# Side-chain swaps in a nanobody against a Kribbella ANTAR protein

The target is an ANTAR domain-containing protein from Kribbella steppae.

Target sequence: MTVDDHGGSDRQPDDELDHPLVDSRETAALREQATEVLARYHQIELAEAAMLLFVLAEYRDCSVDALAVEVLRKAAARRATPDEPAS

Starting nanobody, numbered sequentially along the chain: QVQLQESGGGLVQAGGSLRLSCAASGRTSENKAIGWFRQAPGKEREFVTAIIIAYGIPNYADSVKGRFTISRDNAKNTAYLQMNSLKPEDTAVYYCAGSRRFLATSAEDFDYWGQGTQVTVSS

Predicted structure:
């Protein structure tokens, strides 16, 4: 729902990135955290949530890591606003 | 406890179009994916297409890709199957199906089934 509106991908040969290096342990932690968020939100098992994260990234033509960041950002924004799970 | 009801089947000439609807009722929040299977006489039920309800992400069998389009209207708890460029090989009973799993592509992955609607494509 909230995660399918965004683009961005490690697979795109877009720009030379000026970003600080993000080591693989940090990206793995972000991916795991995003998986946990999806699992709780949809009340599904972690394994299914992990696969869903990959499916969403593929559909949006972005990297799993970029999608994970977006999932976490939206979860944080949702906590800053009163919870509205009614839709 | 999701109930599914198909409609829109019928007879159409090859090359024609038809639109099927699948209305869901009951505990529809449990339904993560909704899709269509079809069964021709003497053959096993085969996957046609499914859509992830929350995200609108479709998946299609190769035999229908480019000709069929699945969509959904979450406010009406209804999925639609637009079938274009129909062929006699598309003749079958079409079943709407729902799954509690997001990633469902085989009949064993689907938990709820409609009664089916006949589609007949004449040559």
């Amino acid at each position: 729902m909230t995660v399918d509106d965004h683009g961005g991908s490690d697979r795109q040969p877009d720009d030379e990135l000026d970003h600080p290096l993000v080591d693989s342990r940090e990206t793995a932690a972000l991916r795991e955290q995003a998986t946990e968020v999806l699992a709780r939100y949809h009340q599904i098992e972690l394994a299914e949530a992990a696969m869903l994260l990959f499916v969403l990234a593929e559909y949006r033509d972005c990297s799993v890591d970029a999608l994970a960041v977006e999932v976490l950002r939206k979860a944080a924004a949702r906590r800053a606003t009163p919870d509205e799970p009614a839709s | 406890q999701v109930q599914l009801q198909e409609s829109g089947g019928g007879l159409v000439q090859a090359g024609g179009s038809l639109r099927l609807s699948c209305a869901a009722s009951g505990r529809t929040s449990e339904n993560k994916a909704i899709g269509w299977f079809r069964q021709a006489p003497g053959k096993e039920r085969e996957f046609v297409t499914a859509i992830i309800i929350a995200y609108g992400i479709p998946n299609y069998a190769d035999s229908v890709k480019g000709r069929f389009t699945i969509s959904r209207d979450n406010a009406k708890n209804t999925a639609y199957l637009q079938m274009n460029s129909l062929k006699p090989e598309d003749t079958a009973v079409y079943y709407c199906a729902g799954s509690r799993r997001f990633l469902a592509t085989s009949a064993e992955d689907f938990d709820y089934w409609g009664q089916g609607t006949q589609v007949t494509v004449s040559s």

All structures and binding effects here are computed, so treat them as plausible estimates, not measurements.

## A54H + Y55L + I57Y

A54H + Y55L + I57Y leaves the nanobody a far weaker predicted binder than the starting design, which remains the reference. All three swaps lie in CDR2. Originally, Ala54 grazes the target's His42, Tyr55 hydrogen-bonds to that histidine and rests against it and target Leu52 and Leu56, and Ile57 contacts target Leu56 and Tyr59. The mutant cannot be placed reliably, and no single swap can be blamed.

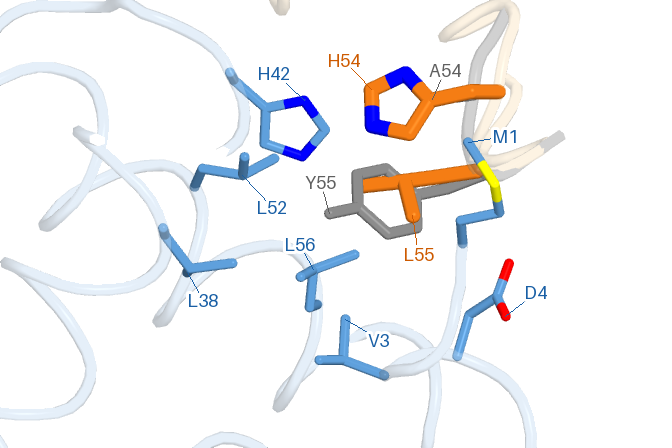
Y55L and A54H laid onto the reference pose near target His42, Leu52 and Leu56, with old side chains gray, new ones orange and target residues blue. Each close-up shows one of several predicted models, with close polar atoms joined by dashes; the description keeps to bonds found in a majority of the models.

## F102N

Against the target, the F102N mutant is predicted to perform far worse than the reference. In CDR3, Phe102 lies against target His42, Ile44 and Leu52, while its backbone hydrogen-bonds to target Glu48. With asparagine, no dependable complex emerges. A small polar amide presumably cannot replace the ring on this largely nonpolar patch.

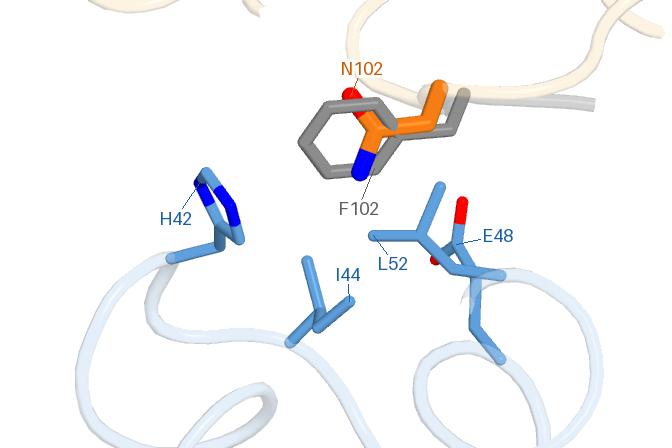
F102N laid onto the reference pose beside target His42, Ile44, Glu48 and Leu52.

## Y55N

Y55N is expected to leave the binder holding the target much less tightly, and its position becomes uncertain. Asparagine can form hydrogen bonds, but it probably lacks the reach and ring surface that let tyrosine bond to target His42 while covering two target leucines.

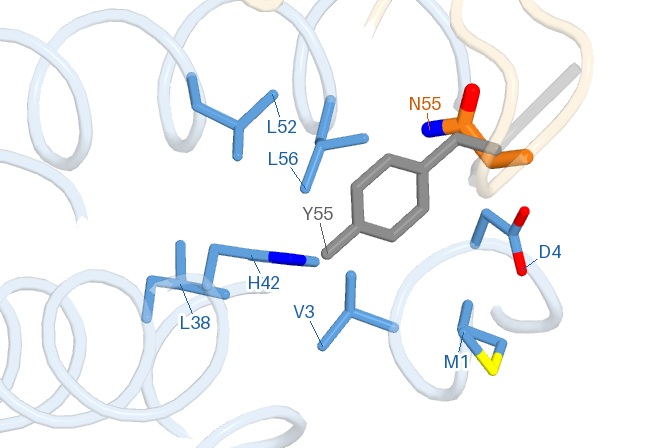
Y55N laid onto the reference pose near target Leu38, His42, Leu52 and Leu56.

## Y55D + I57L + L103I

In the Y55D + I57L + L103I mutant, predicted recognition of the target is far poorer, with no trustworthy binding geometry. Leu103, in CDR3, normally touches target Met51 and Val55. The two aliphatic swaps are conservative, whereas aspartate puts a charge where the tyrosine ring meets target leucines. Y55D is therefore the likeliest culprit, though it is not isolated.

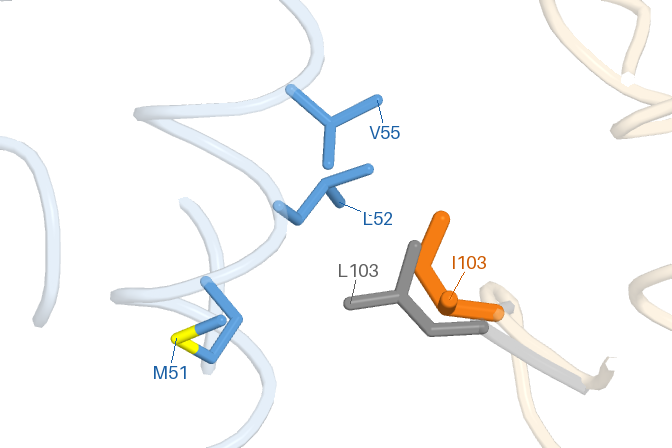
L103I laid onto the reference pose beside target Met51, Leu52 and Val55.

## G56M

Set against the reference, the G56M mutant has inferior predicted binding. Like the CDR2 glycine it replaces, methionine only brushes target Tyr59, and the binder's neighbouring Ile57 loses contact with target Leu56. Glycine may permit a loop shape that methionine disfavors, but the contacts do not establish this.

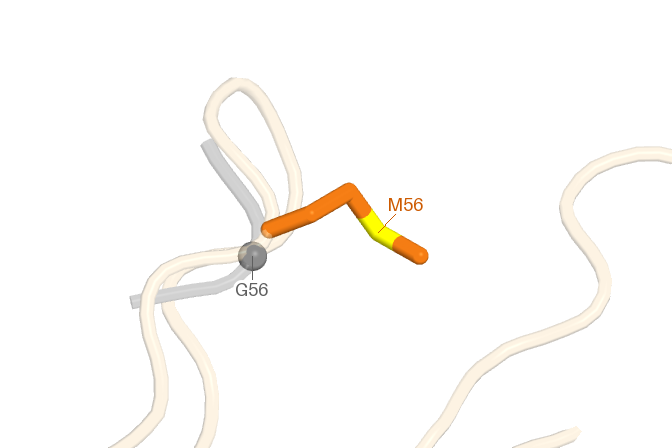
G56M, with no target residue near enough to draw.

## A54D + Y55E + G56Q

A54D + Y55E + G56Q leaves a much weaker binder in the prediction, without a well-defined pose. The swaps remove both Tyr55 and Gly56, each already sensitive on its own, and bring two negative charges to a loop that meets target His42 and nonpolar side chains. Their separate costs are unknown.

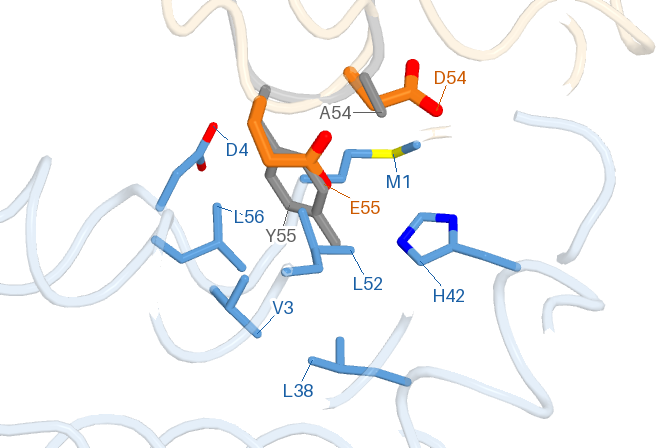
Y55E and A54D laid onto the reference pose near target His42, Leu52 and Leu56.

## I57V

Against the target, the I57V mutant is predicted to perform better, and it becomes the reference. Valine, one carbon smaller, keeps the contact with target Tyr59 and gives up the one with target Leu56. It may let the loop settle more comfortably, but the contacts alone do not explain the gain.

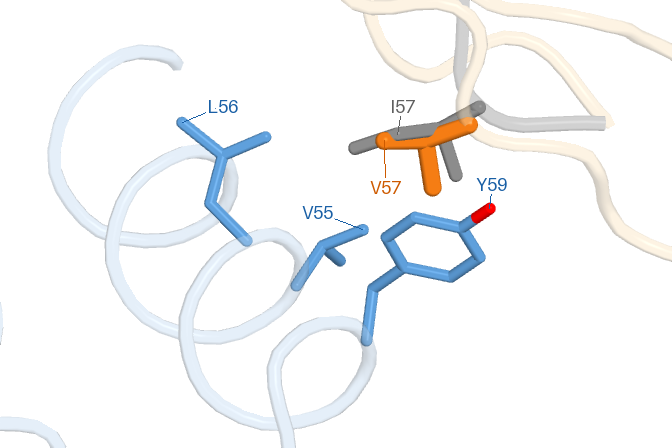
I57V beside target Val55, Leu56 and Tyr59.

## I52W

According to the prediction, I52W leaves the nanobody binding far less tightly. The binder's Ile52, in CDR2, only skims the target's Leu52 and Val55, and with tryptophan no credible pose is found. A lightly touching position need not have spare room: the large indole may crowd the interface or the binder's own loops.

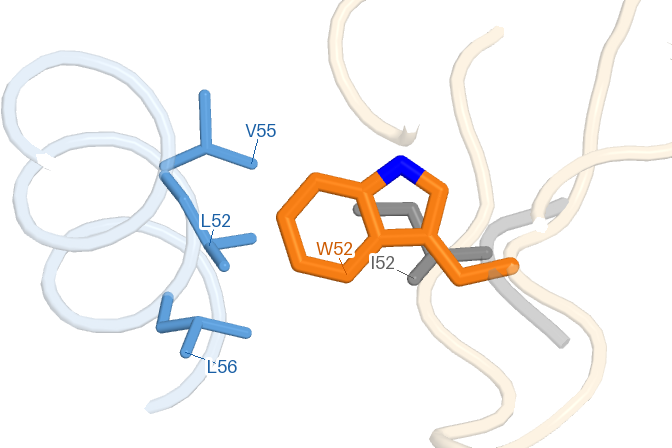
I52W laid onto the reference pose near target Leu52, Val55 and Leu56.

## I52V + P58M + L103M

In the I52V + P58M + L103M mutant, modelled recognition is much poorer. Val52 has no consistent target contact, and Met58 only grazes target Tyr59, which the CDR2 proline rested against. Met103 still reaches target Met51 and Val55, and the binder's Gly56 gains a backbone hydrogen bond to target Tyr59. The contacts point toward the CDR2 swaps, without proving either responsible.

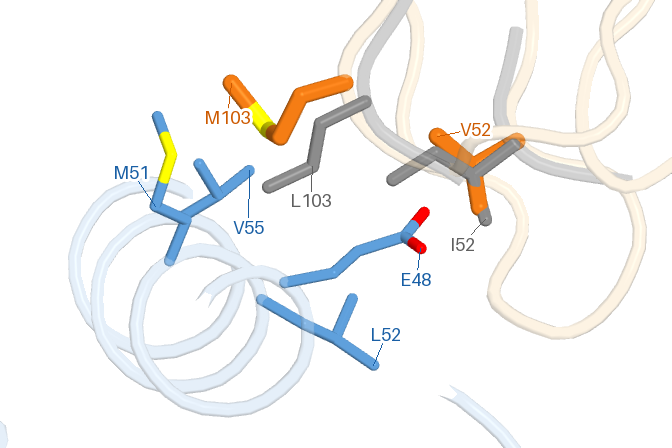
L103M and I52V near target Glu48, Met51, Leu52 and Val55.

## I52F + V57I + F102M

Compared with the reference, I52F + V57I + F102M has markedly inferior computed binding. Phe52 just skims target Val55, and the restored Ile57 still meets target Tyr59, but the binder's Pro58 no longer does. Met102 keeps the backbone bond to target Glu48 and the contacts with His42 and Leu52, while losing Ile44.

There are additions too. The binder's Lys32, in CDR1, touches target Ile44 and hydrogen-bonds to the His42 backbone, and its Leu103 makes a backbone bond to target Glu48. Extra hydrogen bonds evidently do not guarantee a better prediction.

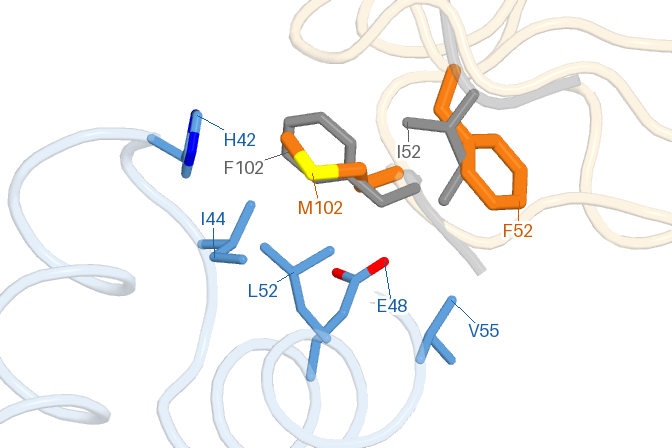
F102M and I52F near target His42, Ile44, Glu48, Leu52 and Val55.

## P58Y

P58Y leaves the nanobody a far weaker predicted binder, with no reliable placement. Proline both restrains the backbone and offers a compact ring to the target's Tyr59. Tyrosine is bulkier and lacks that restraint, so it may disturb the shape of CDR2 as well as the contact.

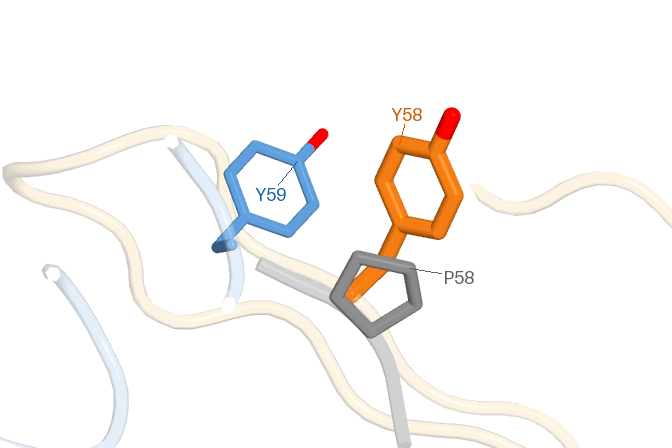
P58Y beside target Tyr59.

## L103F

The L103F mutant is predicted to outperform the reference, and takes its place with I57V retained. Leucine touches target Met51 and Val55; phenylalanine keeps both and adds target Glu48 and Leu52. The binder's adjacent Phe102 now also lies against Glu48. The broader ring probably covers this face of the target helix more completely.

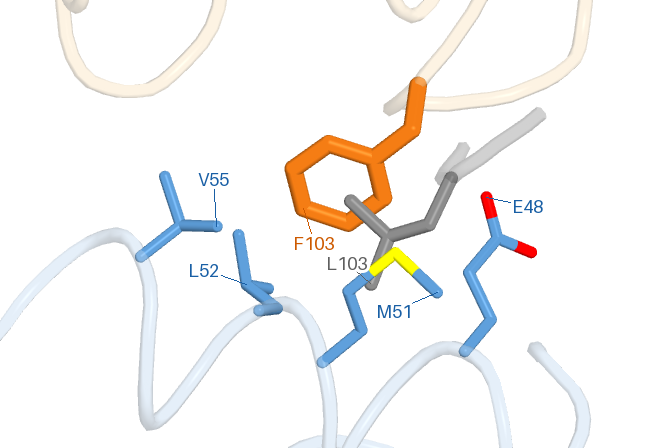
L103F beside target Glu48, Met51, Leu52 and Val55.

## Y55L

Y55L is expected to leave the binder gripping the target much less tightly, with no convincing pose. Leucine is hydrophobic but has neither a ring nor a hydroxyl to bond with target His42. Together with Y55N, this suggests that neither polarity nor hydrophobicity alone can replace tyrosine.

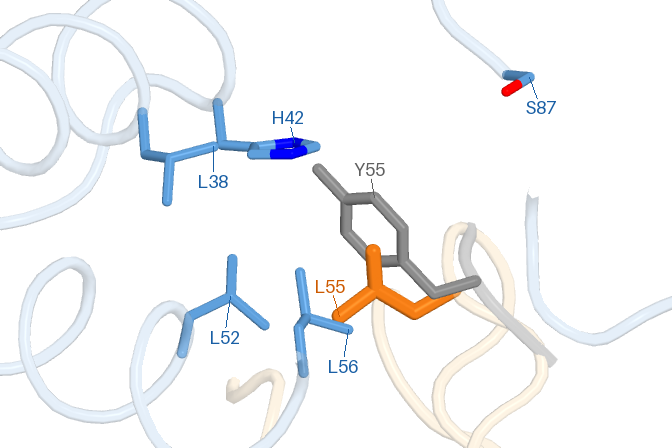
Y55L laid onto the reference pose near target Leu38, His42, Leu52 and Leu56.

## N31L + A33L + D109E

In the N31L + A33L + D109E mutant, predicted recognition is better, so all three swaps join the reference. Positions 31 and 33 are in CDR1 and 109 is in CDR3, and none touches the target consistently before or after. An indirect effect on loop shape is possible, but the contacts give no explanation and no swap earns individual credit.

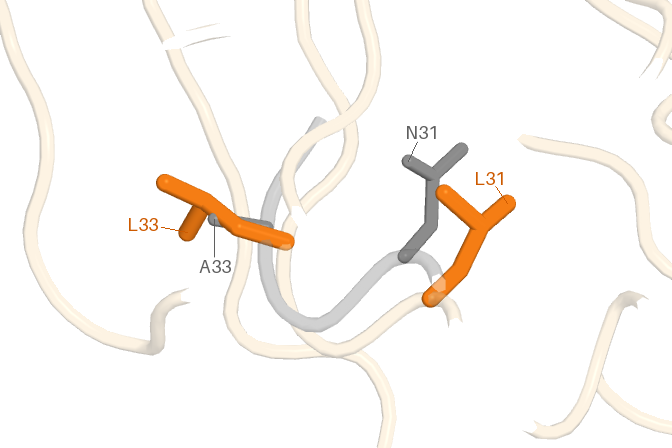
N31L and A33L, with no target residue close enough to show.

## I53L

Set against the reference, I53L is practically indistinguishable in predicted binding and is not kept. Although this position is in CDR2, neither isomer makes lasting contact with the target, which may be why the exchange is tolerated.

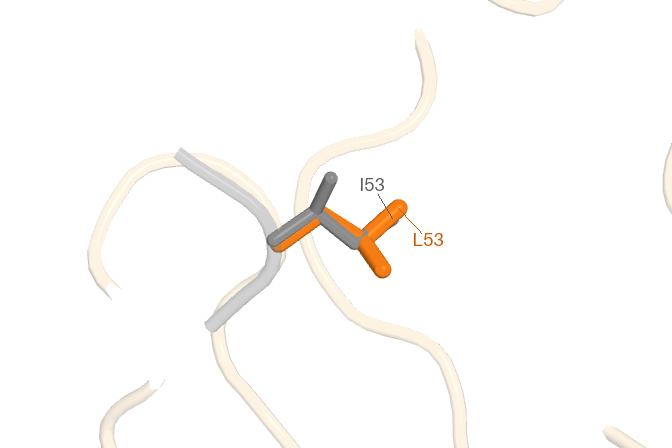
I53L, with no target residue within drawing range.

## Y55L + G56E + R101G

Y55L + G56E + R101G leaves a much weaker predicted binder whose pose is unresolved. The binder gives up Tyr55, Gly56 and the faint contact of CDR3 Arg101 with target Glu48. Since Y55L is very costly alone, we learn little about the other two swaps.

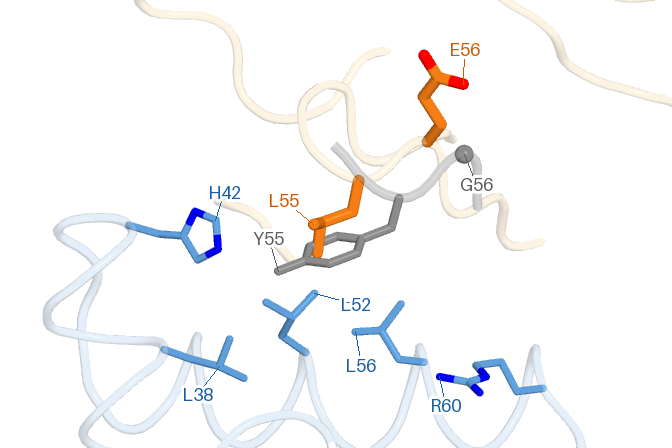
Y55L and G56E near target Leu38, His42, Leu52, Leu56 and Arg60.

## E30I + S106A + A107V

The E30I + S106A + A107V mutant is predicted to perform on par with the reference, which stays unchanged. Position 30 in CDR1 and positions 106 and 107 in CDR3 all become more hydrophobic, but none engages the target steadily in either design. The added nonpolar surface apparently finds nothing there to cover.

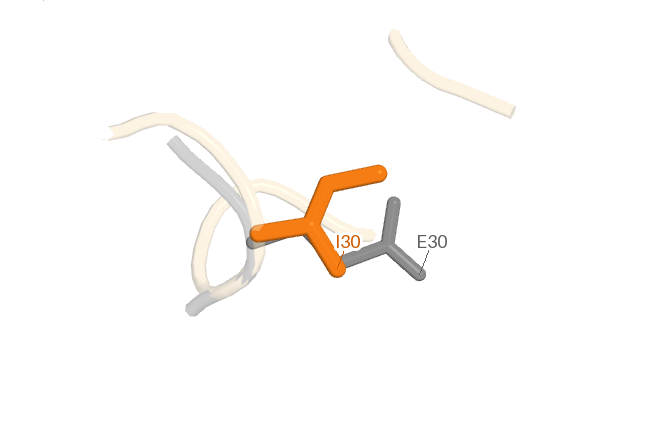
E30I, with no target residue nearby to draw.

## I34V

I34V is expected to leave the nanobody binding about as tightly, and is not carried forward. Neither side chain at this CDR1 position maintains a target contact, and losing one carbon seems to matter little.

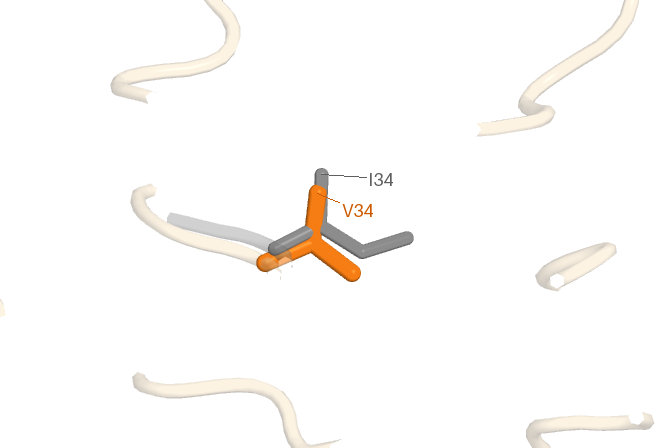
I34V, with no target residue near enough to appear.

## The resulting design

The best design carries N31L + A33L + I57V + L103F + D109E. Its predicted binding is far better than that of the start, and its interface is modelled with confidence.

Final sequence: QVQLQESGGGLVQAGGSLRLSCAASGRTSELKLIGWFRQAPGKEREFVTAIIIAYGVPNYADSVKGRFTISRDNAKNTAYLQMNSLKPEDTAVYYCAGSRRFFATSAEEFDYWGQGTQVTVSS

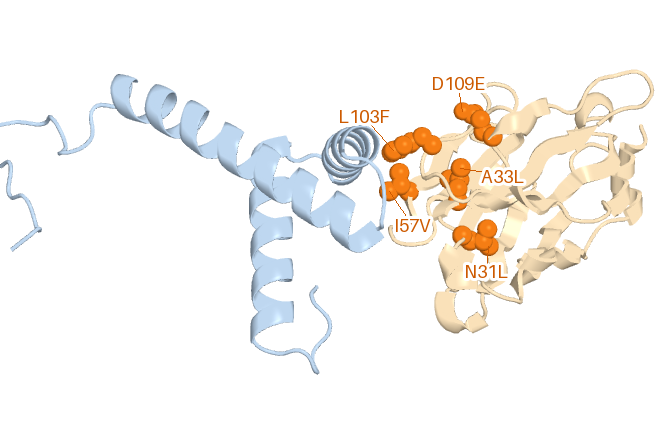
The whole final complex, with the target pale blue, the binder pale orange and side chains that differ from the start as orange spheres.

## What this target wants from a binder

The predictions favor aromatic side chains over a mostly helical, largely nonpolar site. The binder's Tyr55 hydrogen-bonds to target His42 and covers it along with Leu52 and Leu56. In CDR3, Phe102 meets target His42, Ile44, Glu48 and Leu52, with a backbone bond to Glu48, while Phe103 spans target Glu48, Met51, Leu52 and Val55.

Beside target Tyr59, the predictions favor compact binder residues: Gly56, Val57 and Pro58. They also favor retaining the binder's Ile52. Its Lys32 contacts target His42 and Ile44 and bonds to the His42 backbone in the final model, although its importance is untested. Leu31, Leu33 and Glu109 are supported only as a group.

On these predictions, avoid replacing the binder's Tyr55, putting a small polar residue at 102, or adding bulk at 52, 56 or 58. Swaps at binder positions without steady target contact appear safer, and can help even when the contacts do not show why.